# Nanobody design against a bacterial cyclophilin-like fold protein

Target sequence: MPDTVRLSIDYQTFEIALYDNATTRAMCAALPQTIAMTRWGGEYYGSFSTRIAVDSDRRSDFQPGEVALWPAGNAFCIFFGPTPVSTGETPRMASPGVAIGKIAGDIEALHEMDDDIVATLSK

Starting nanobody: QVKLEESGGGLVQAGGSLRLSCAASERNRSIRTMAWFRQAPGAEREFVAVIEWHIGFTYYADSVKGRFTISRDNAKVTVYLQMNNLKREDTAVYFCAVSLQPGLAFREDEYDYWGQGTQVTVSS

Predicted structure:
Amino acid sequence: MPDTVRLSIDYQTFEIALYDNATTRAMCAALPQTIAMTRWGGEYYGSFSTRIAVDSDRRSDFQPGEVALWPAGNAFCIFFGPTPVSTGETPRMASPGVAIGKIAGDIEALHEMDDDIVATLSK
Amino acid sequence: QVKLEESGGGLVQAGGSLRLSCAASERNRSIRTMAWFRQAPGAEREFVAVIEWHIGFTYYADSVKGRFTISRDNAKVTVYLQMNNLKREDTAVYFCAVSLQPGLAFREDEYDYWGQGTQVTVSS
Repeated sequence: MPDTVRLSIDYQTFEIALYDNATTRAMCAALPQTIAMTRWGGEYYGSFSTRIAVDSDRRSDFQPGEVALWPAGNAFCIFFGPTPVSTGETPRMASPGVAIGKIAGDIEALHEMDDDIVATLSK
Repeated sequence: QVKLEESGGGLVQAGGSLRLSCAASERNRSIRTMAWFRQAPGAEREFVAVIEWHIGFTYYADSVKGRFTISRDNAKVTVYLQMNNLKREDTAVYFCAVSLQPGLAFREDEYDYWGQGTQVTVSS
């Protein structure tokens, strides 16, 4: 399993530093993935094209720049700010999910992107 | 200016099924989210299910998960709620709601337009 994966959105590219768990390993085995995503407050989400195994270690609260699996929708999630279910200033997922990794470096571009995007995850 | 027409409510025995429909009477390409809420007598209106219109993403309240299915017909701008294995606790007026904001919305103050409601009554 690689230490990082590439996230491409339009003309922007990001590197995601991966955590090591069953979900990240399953995601990497299913790459590349092209995911139609839509904005939800400080989050983008969209379904993986294949079912991704759900690790047992789950949480609802995330940090800006973290990416995750939302099992309820088999969804890839990109957090960059509070979501409609956040209780404070940090991202919160609609129900417990699995952390996949964190974008290395600057995420400011995410705040300025369209409501609907197409993301590509690749090794 | 979105008009919502709900149908499909009625009386059904516990364990039975109903299918609710909600049609937007005008095509509106600004519709992003359609949802069902319900209100039992003496209770606050509660979220049931939602579908995000563009990517088809769905989410359900825990109390209905596995029993209810929300789906859509893009051409008719219509959302459906298939309710299986109905319980007496599902008795309520069911409301269709539309949001023009992207993403999933779980609170009623996030919805811009509402239908008049359709009664679902589950008997023993």

The target site spans strand residues Thr38, Arg39, Trp40, Glu43, Tyr45, Ser47, Trp70, Ala75, Cys77 and Asp116, and loop residues Pro84, Val85, Met93, Ala94 and Asp115. Every swap is in the nanobody, and numbering runs sequentially along each chain, without an antibody scheme. All structures and binding outcomes here are computed, not measured.

1. L104M puts a flexible methionine in place of a branched leucine in CDR3. The starting design has no reliable pose, so Leu104 has no assignable contacts. Does L104M confer improved recognition of the target? Prediction: Yes, recognition improves, and the swap is kept. Met104 makes backbone hydrogen bonds to target Trp40 and Tyr45 and rests against both, as well as Trp70. Its unbranched side chain probably fits more easily among these rings.

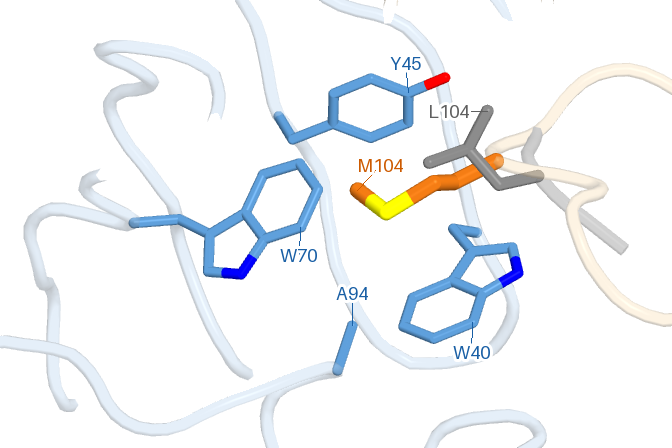
L104M beside target Trp40, Tyr45 and Trp70, with the old side chain gray, the new one orange and target residues blue. Dashes in these pictures mark polar contacts in a single prediction; the discussion ignores those that don't recur across predictions.

2. F57R replaces a CDR2 ring lying against target Tyr45, Trp70 and Gly73. Does this variant show enhanced predicted affinity over the best design so far? Prediction: No, greatly diminished. No dependable pose remains, perhaps because a charged group substitutes poorly for the ring in this arrangement.

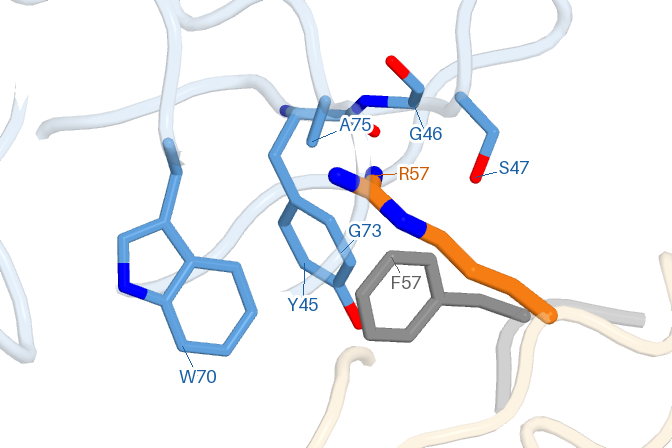
F57R overlaid on the earlier pose, near target Tyr45, Trp70 and Gly73.

3. This variant combines E52D, F57R and P102S. Glu52 touches target Thr38 near the like-charged Asp116, Phe57 meets target Tyr45, Trp70 and Gly73, and CDR3's Pro102 rests on target Asp115. Statement: these swaps would impair recognition. True? Prediction: True, recognition would be badly impaired. The nanobody's placement becomes uncertain, and the blame cannot be divided, although F57R is damaging alone.

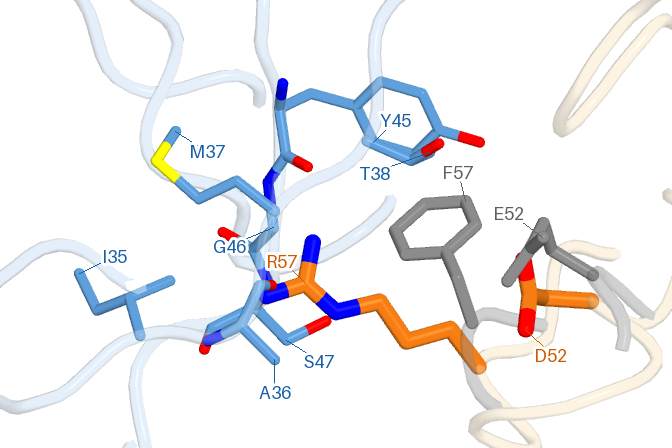
F57R and E52D overlaid on the earlier pose, near target Thr38 and Tyr45.

4. E52D and P102S now accompany H54S in CDR2. Glu52 and Pro102 contact target Thr38 and Asp115 respectively, while His54 hydrogen-bonds to target Asp116. Does this trio confer improved recognition? Prediction: No, recognition worsens sharply. No clear binding mode emerges, possibly because the smaller side chains cannot maintain those contacts.

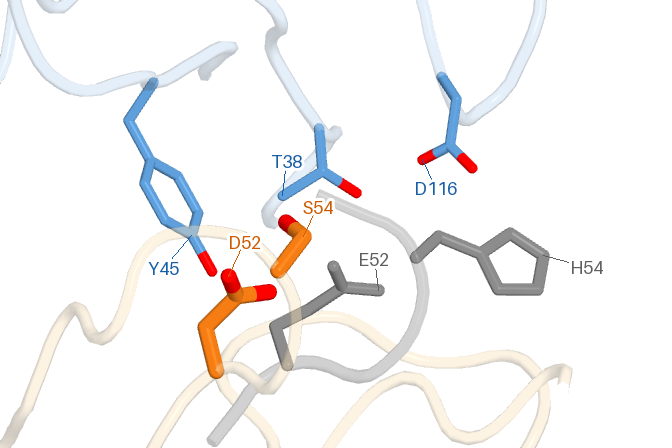
E52D and H54S beside target Thr38, Tyr45 and Asp116.

5. I55V trims one carbon from a CDR2 side chain nestled against target Ala36, Met37 and Thr38. Does this variant show enhanced modelled affinity over the best design so far? Prediction: No, much diminished. The model cannot place it reliably, suggesting that this pose depends on isoleucine's reach or shape.

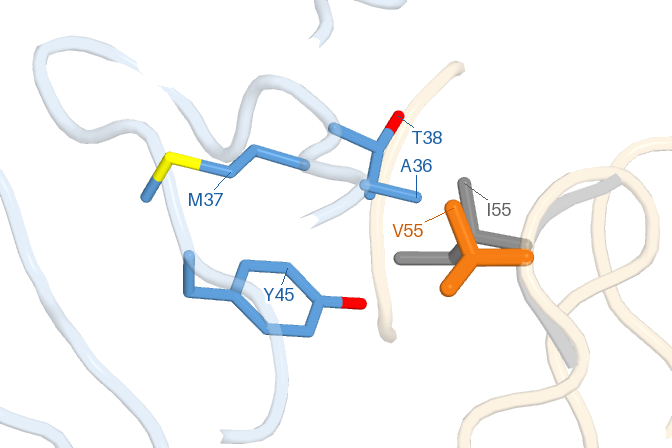
I55V overlaid on the earlier pose, near target Ala36, Met37 and Thr38.

6. I55V, F57R and P102S together alter the residues facing target Ala36 through Thr38, the Tyr45 and Trp70 rings, and Asp115. Is it true that they would impair recognition? Prediction: True, severely. No convincing pose appears, so the other swaps evidently do not compensate for I55V.

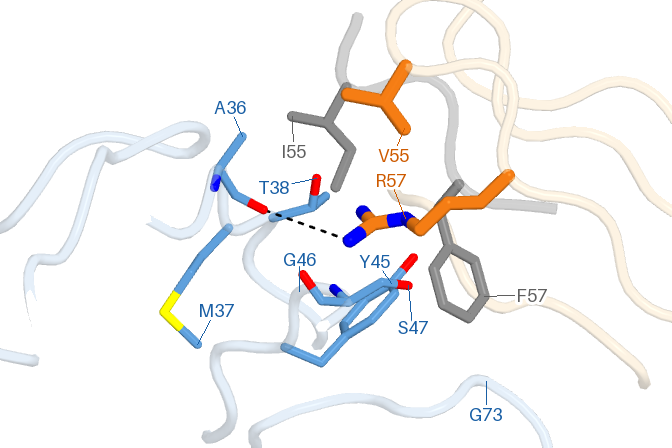
F57R and I55V beside target Ala36, Met37, Thr38 and Tyr45.

7. Next come E52K, Y59F and G103Y. Glu52 sits on target Thr38 near Asp116, Tyr59 leans on target Trp70 and Ala72, and Gly103 grazes target Thr38, Arg39, Trp40 and Tyr45. Do these swaps confer improved recognition? Prediction: No, recognition is far worse. The pose is no longer well defined. Lysine should remove the repulsion from target Asp116, but tyrosine may lack room where glycine sits; neither effect is isolated.

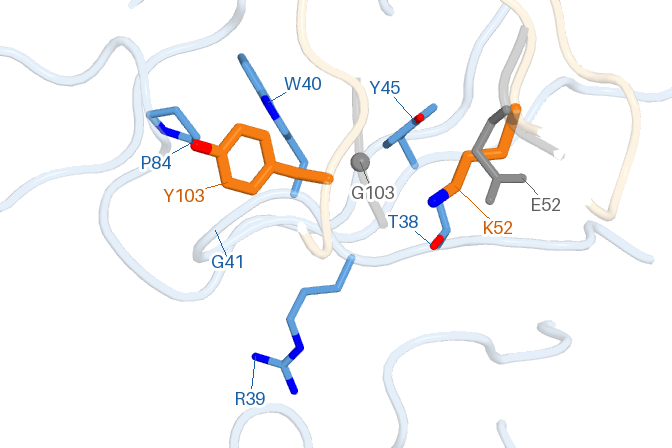
G103Y and E52K overlaid on the earlier pose, near target Thr38, Arg39, Trp40 and Tyr45.

8. R32T, F57V and Y59T each shrink a side chain. Arg32 in CDR1 hydrogen-bonds to target Thr38 and forms a salt bridge with Asp116, while the nanobody's Phe57 and Tyr59 both touch target Trp70. Is computed affinity enhanced over the best design so far? Prediction: No, steeply diminished. No trustworthy pose survives, plausibly because a charge pair and aromatic packing disappear together.

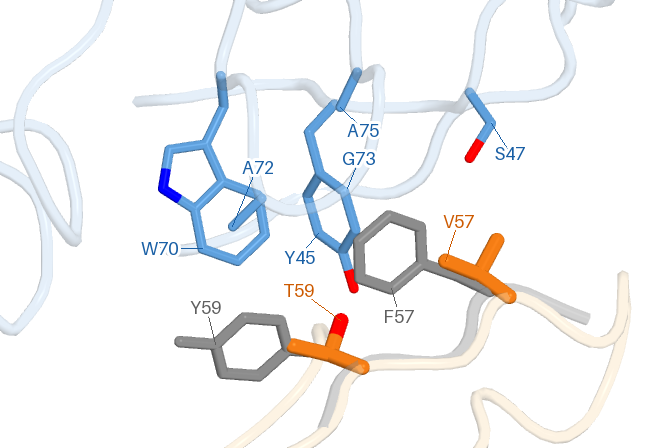
F57V and Y59T overlaid on the earlier pose, near target Tyr45, Trp70 and Ala72.

9. Consider R32Y, P102V and E110R. Arg32 engages target Thr38 and Asp116, Pro102 meets target Asp115, and Glu110 only brushes target Pro84. Statement: this variant would impair recognition. True? Prediction: True, recognition would suffer greatly. Its position on the target is unresolved. Losing Arg32's salt bridge may contribute, though that residue is not changed alone.

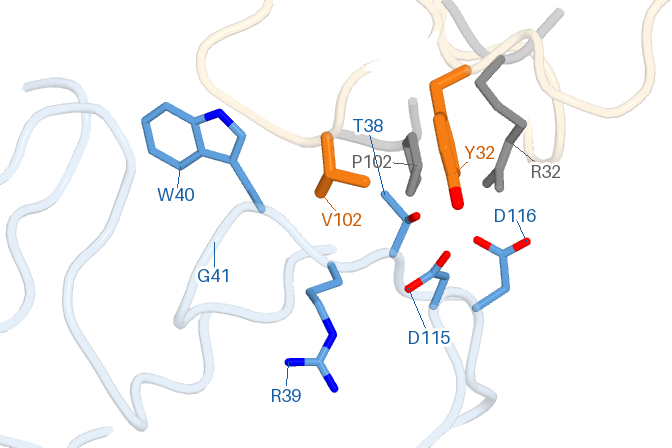
P102V and R32Y overlaid on the earlier pose, near target Thr38, Asp115 and Asp116.

10. P102S alone exchanges the proline against target Asp115 for a small polar residue. Does it confer improved recognition? Prediction: No, recognition worsens greatly. No reliable pose is found. Proline restricts the backbone, so it may hold CDR3 in the shape this arrangement needs.

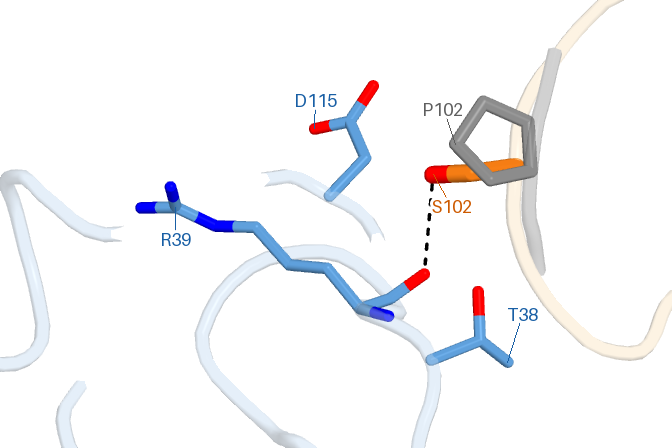
P102S beside target Thr38, Arg39 and Asp115.

11. E52D, I55L and G103Y all lie near target Thr38. Glu52 touches it, Ile55 also covers target Ala36 and Met37, and Gly103 skims the target strand through Trp40. Does this variant show enhanced predicted affinity over the best design so far? Prediction: No, markedly diminished. It has no settled placement. Crowding by Tyr103 is again plausible, but either CDR2 swap could also contribute.

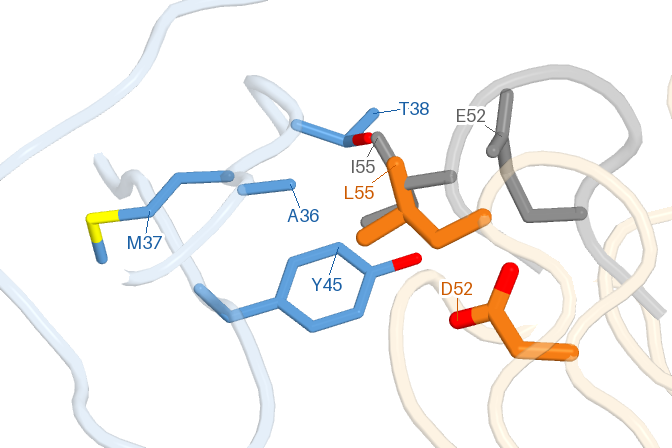
I55L and E52D beside target Ala36, Met37, Thr38 and Tyr45.

12. F57R and P102S are joined by F106L in CDR3. Phe57 contacts target Tyr45, Trp70 and Gly73, while Pro102 and Phe106 contact target Asp115 and Ala94 respectively. Statement: these swaps would impair recognition. True? Prediction: Not true; recognition would improve, and all three are kept. The pose shifts. Arg57 forms a salt bridge with target Glu43 while lying against Tyr45 and Trp70, Ser102 hydrogen-bonds to the target's Arg39 backbone, and Leu106 meets target Pro84. Glu52 leaves target Thr38 and Asp116 to touch and hydrogen-bond with Tyr45, and His54 trades its bond to target Asp116 for the Ala36 backbone. The shift probably lets two individually harmful swaps find partners. F106L may enable it, but is not tested alone.

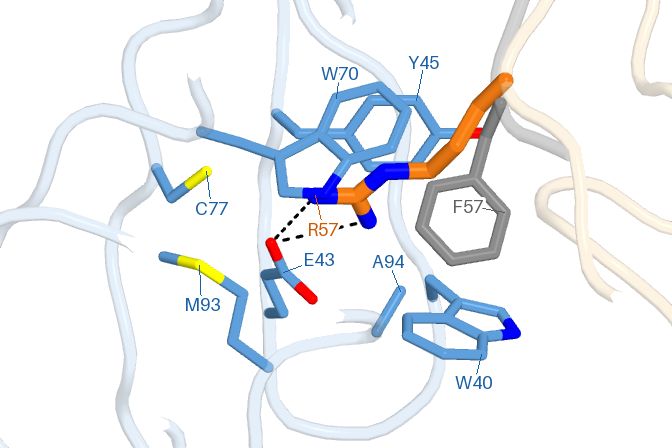
F57R with the old binder overlaid on the new pose, near target Glu43, Tyr45 and Trp70.

13. Now take T33S, E52D and H54S. Thr33 has no lasting target contact, Glu52 bonds to target Tyr45, and His54 touches target Ala36 and Thr38, bonding to the former's backbone. Do these swaps confer improved recognition? Prediction: Yes, recognition improves, and all three carry forward. Asp52 retains the contacts with target Tyr45, while Ser54 only grazes target Thr38 and Tyr45. Ser102 gains contact with target Asp115, and Arg32 loses its hydrogen bond to target Thr38. These contacts do not clearly explain the gain, though shorter CDR2 side chains may suit the shifted pose better than the one preceding variant 4.

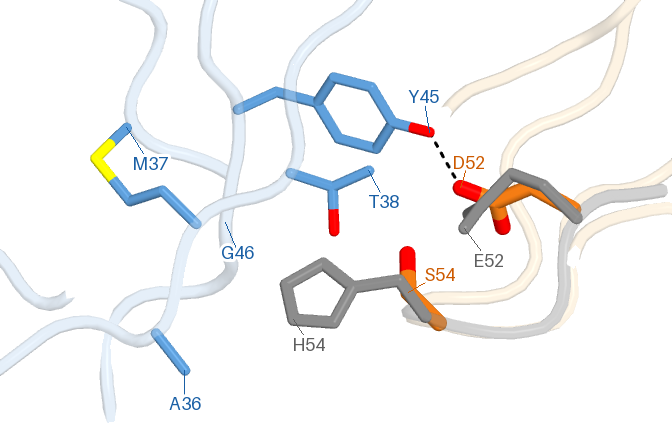
H54S and E52D beside target Ala36, Thr38 and Tyr45.

14. The swaps here are S54N, R57D and L106F. Ser54 lightly contacts target Thr38 and Tyr45, Arg57 pairs with target Glu43 beside Tyr45 and Trp70, and Leu106 rests on target Pro84. Is expected affinity enhanced over the best design so far? Prediction: No, greatly diminished. The pose becomes unreliable. Asp57 would likely repel target Glu43, although the added bulk of the other swaps could also matter.

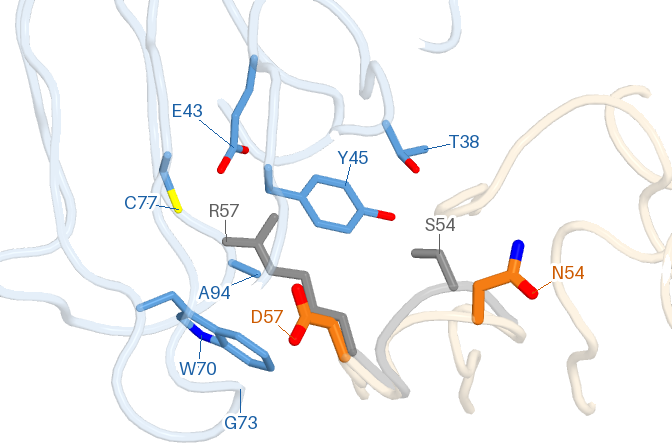
R57D and S54N overlaid on the earlier pose, near target Thr38, Glu43, Tyr45 and Trp70.

15. T58I, Y59W and S102N each enlarge a side chain. Thr58 skims target Trp70 and Ala94, Tyr59 lies against target Val85 and Ala94, and Ser102 engages the target's Arg39 backbone and Asp115. Is it true that these swaps would impair recognition? Prediction: True, by a wide margin. No credible pose remains. Crowding is a possible cause, but no single swap can be blamed.

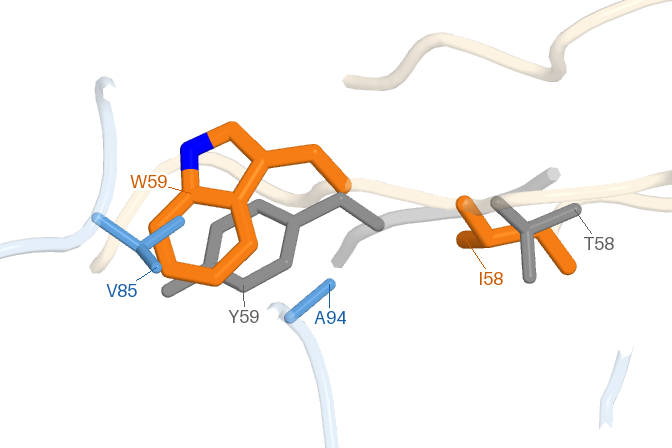
Y59W and T58I beside target Val85 and Ala94.

The best design overall is variant 13, carrying T33S, E52D, H54S, F57R, P102S, L104M and F106L. Its interface is modelled with confidence, and its predicted binding is far better than that of the start.

Final nanobody: QVKLEESGGGLVQAGGSLRLSCAASERNRSIRSMAWFRQAPGAEREFVAVIDWSIGRTYYADSVKGRFTISRDNAKVTVYLQMNNLKREDTAVYFCAVSLQSGMALREDEYDYWGQGTQVTVSS

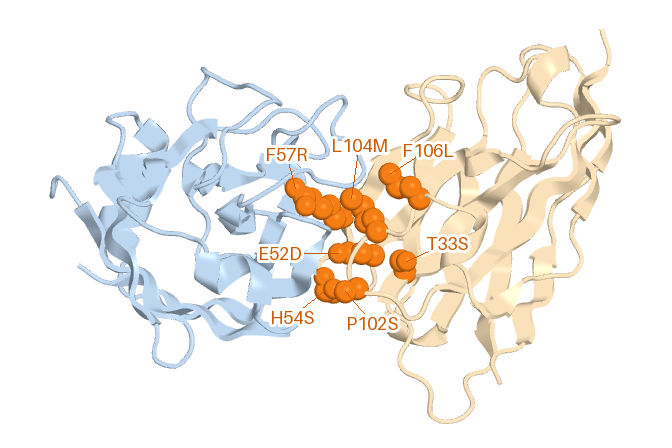
The whole final complex, with the target pale blue, the binder pale orange and side chains that differ from the start as orange spheres.

What does this target want from a binder? In CDR3, the predictions favor a flexible, nonpolar Met104 against target Trp40, the only gain traced to a single swap. Beside it, tiny Gly103 and small, polar Ser102 hydrogen-bond to the target's Arg39 backbone, while aliphatic Leu106 covers target Pro84.

In CDR2, they favor hydrophobic Ile55 and the long Arg57 side chain against target Tyr45 and Trp70, an acceptor such as Asp52 for target Tyr45, and the Tyr59 ring against target Val85 and Ala94. Positive charges at nanobody positions 32 and 57 match target Asp116 and Glu43 respectively.

The predictions discourage trimming nanobody Ile55, at least in the earlier pose. On evidence from combined swaps only, they also disfavor removing Arg32, placing an acid at 57, or adding bulk at 59 or 103. Above all, these preferences depend on context: Arg57 and Ser102 each harm predicted binding when introduced alone, yet both belong to the best design.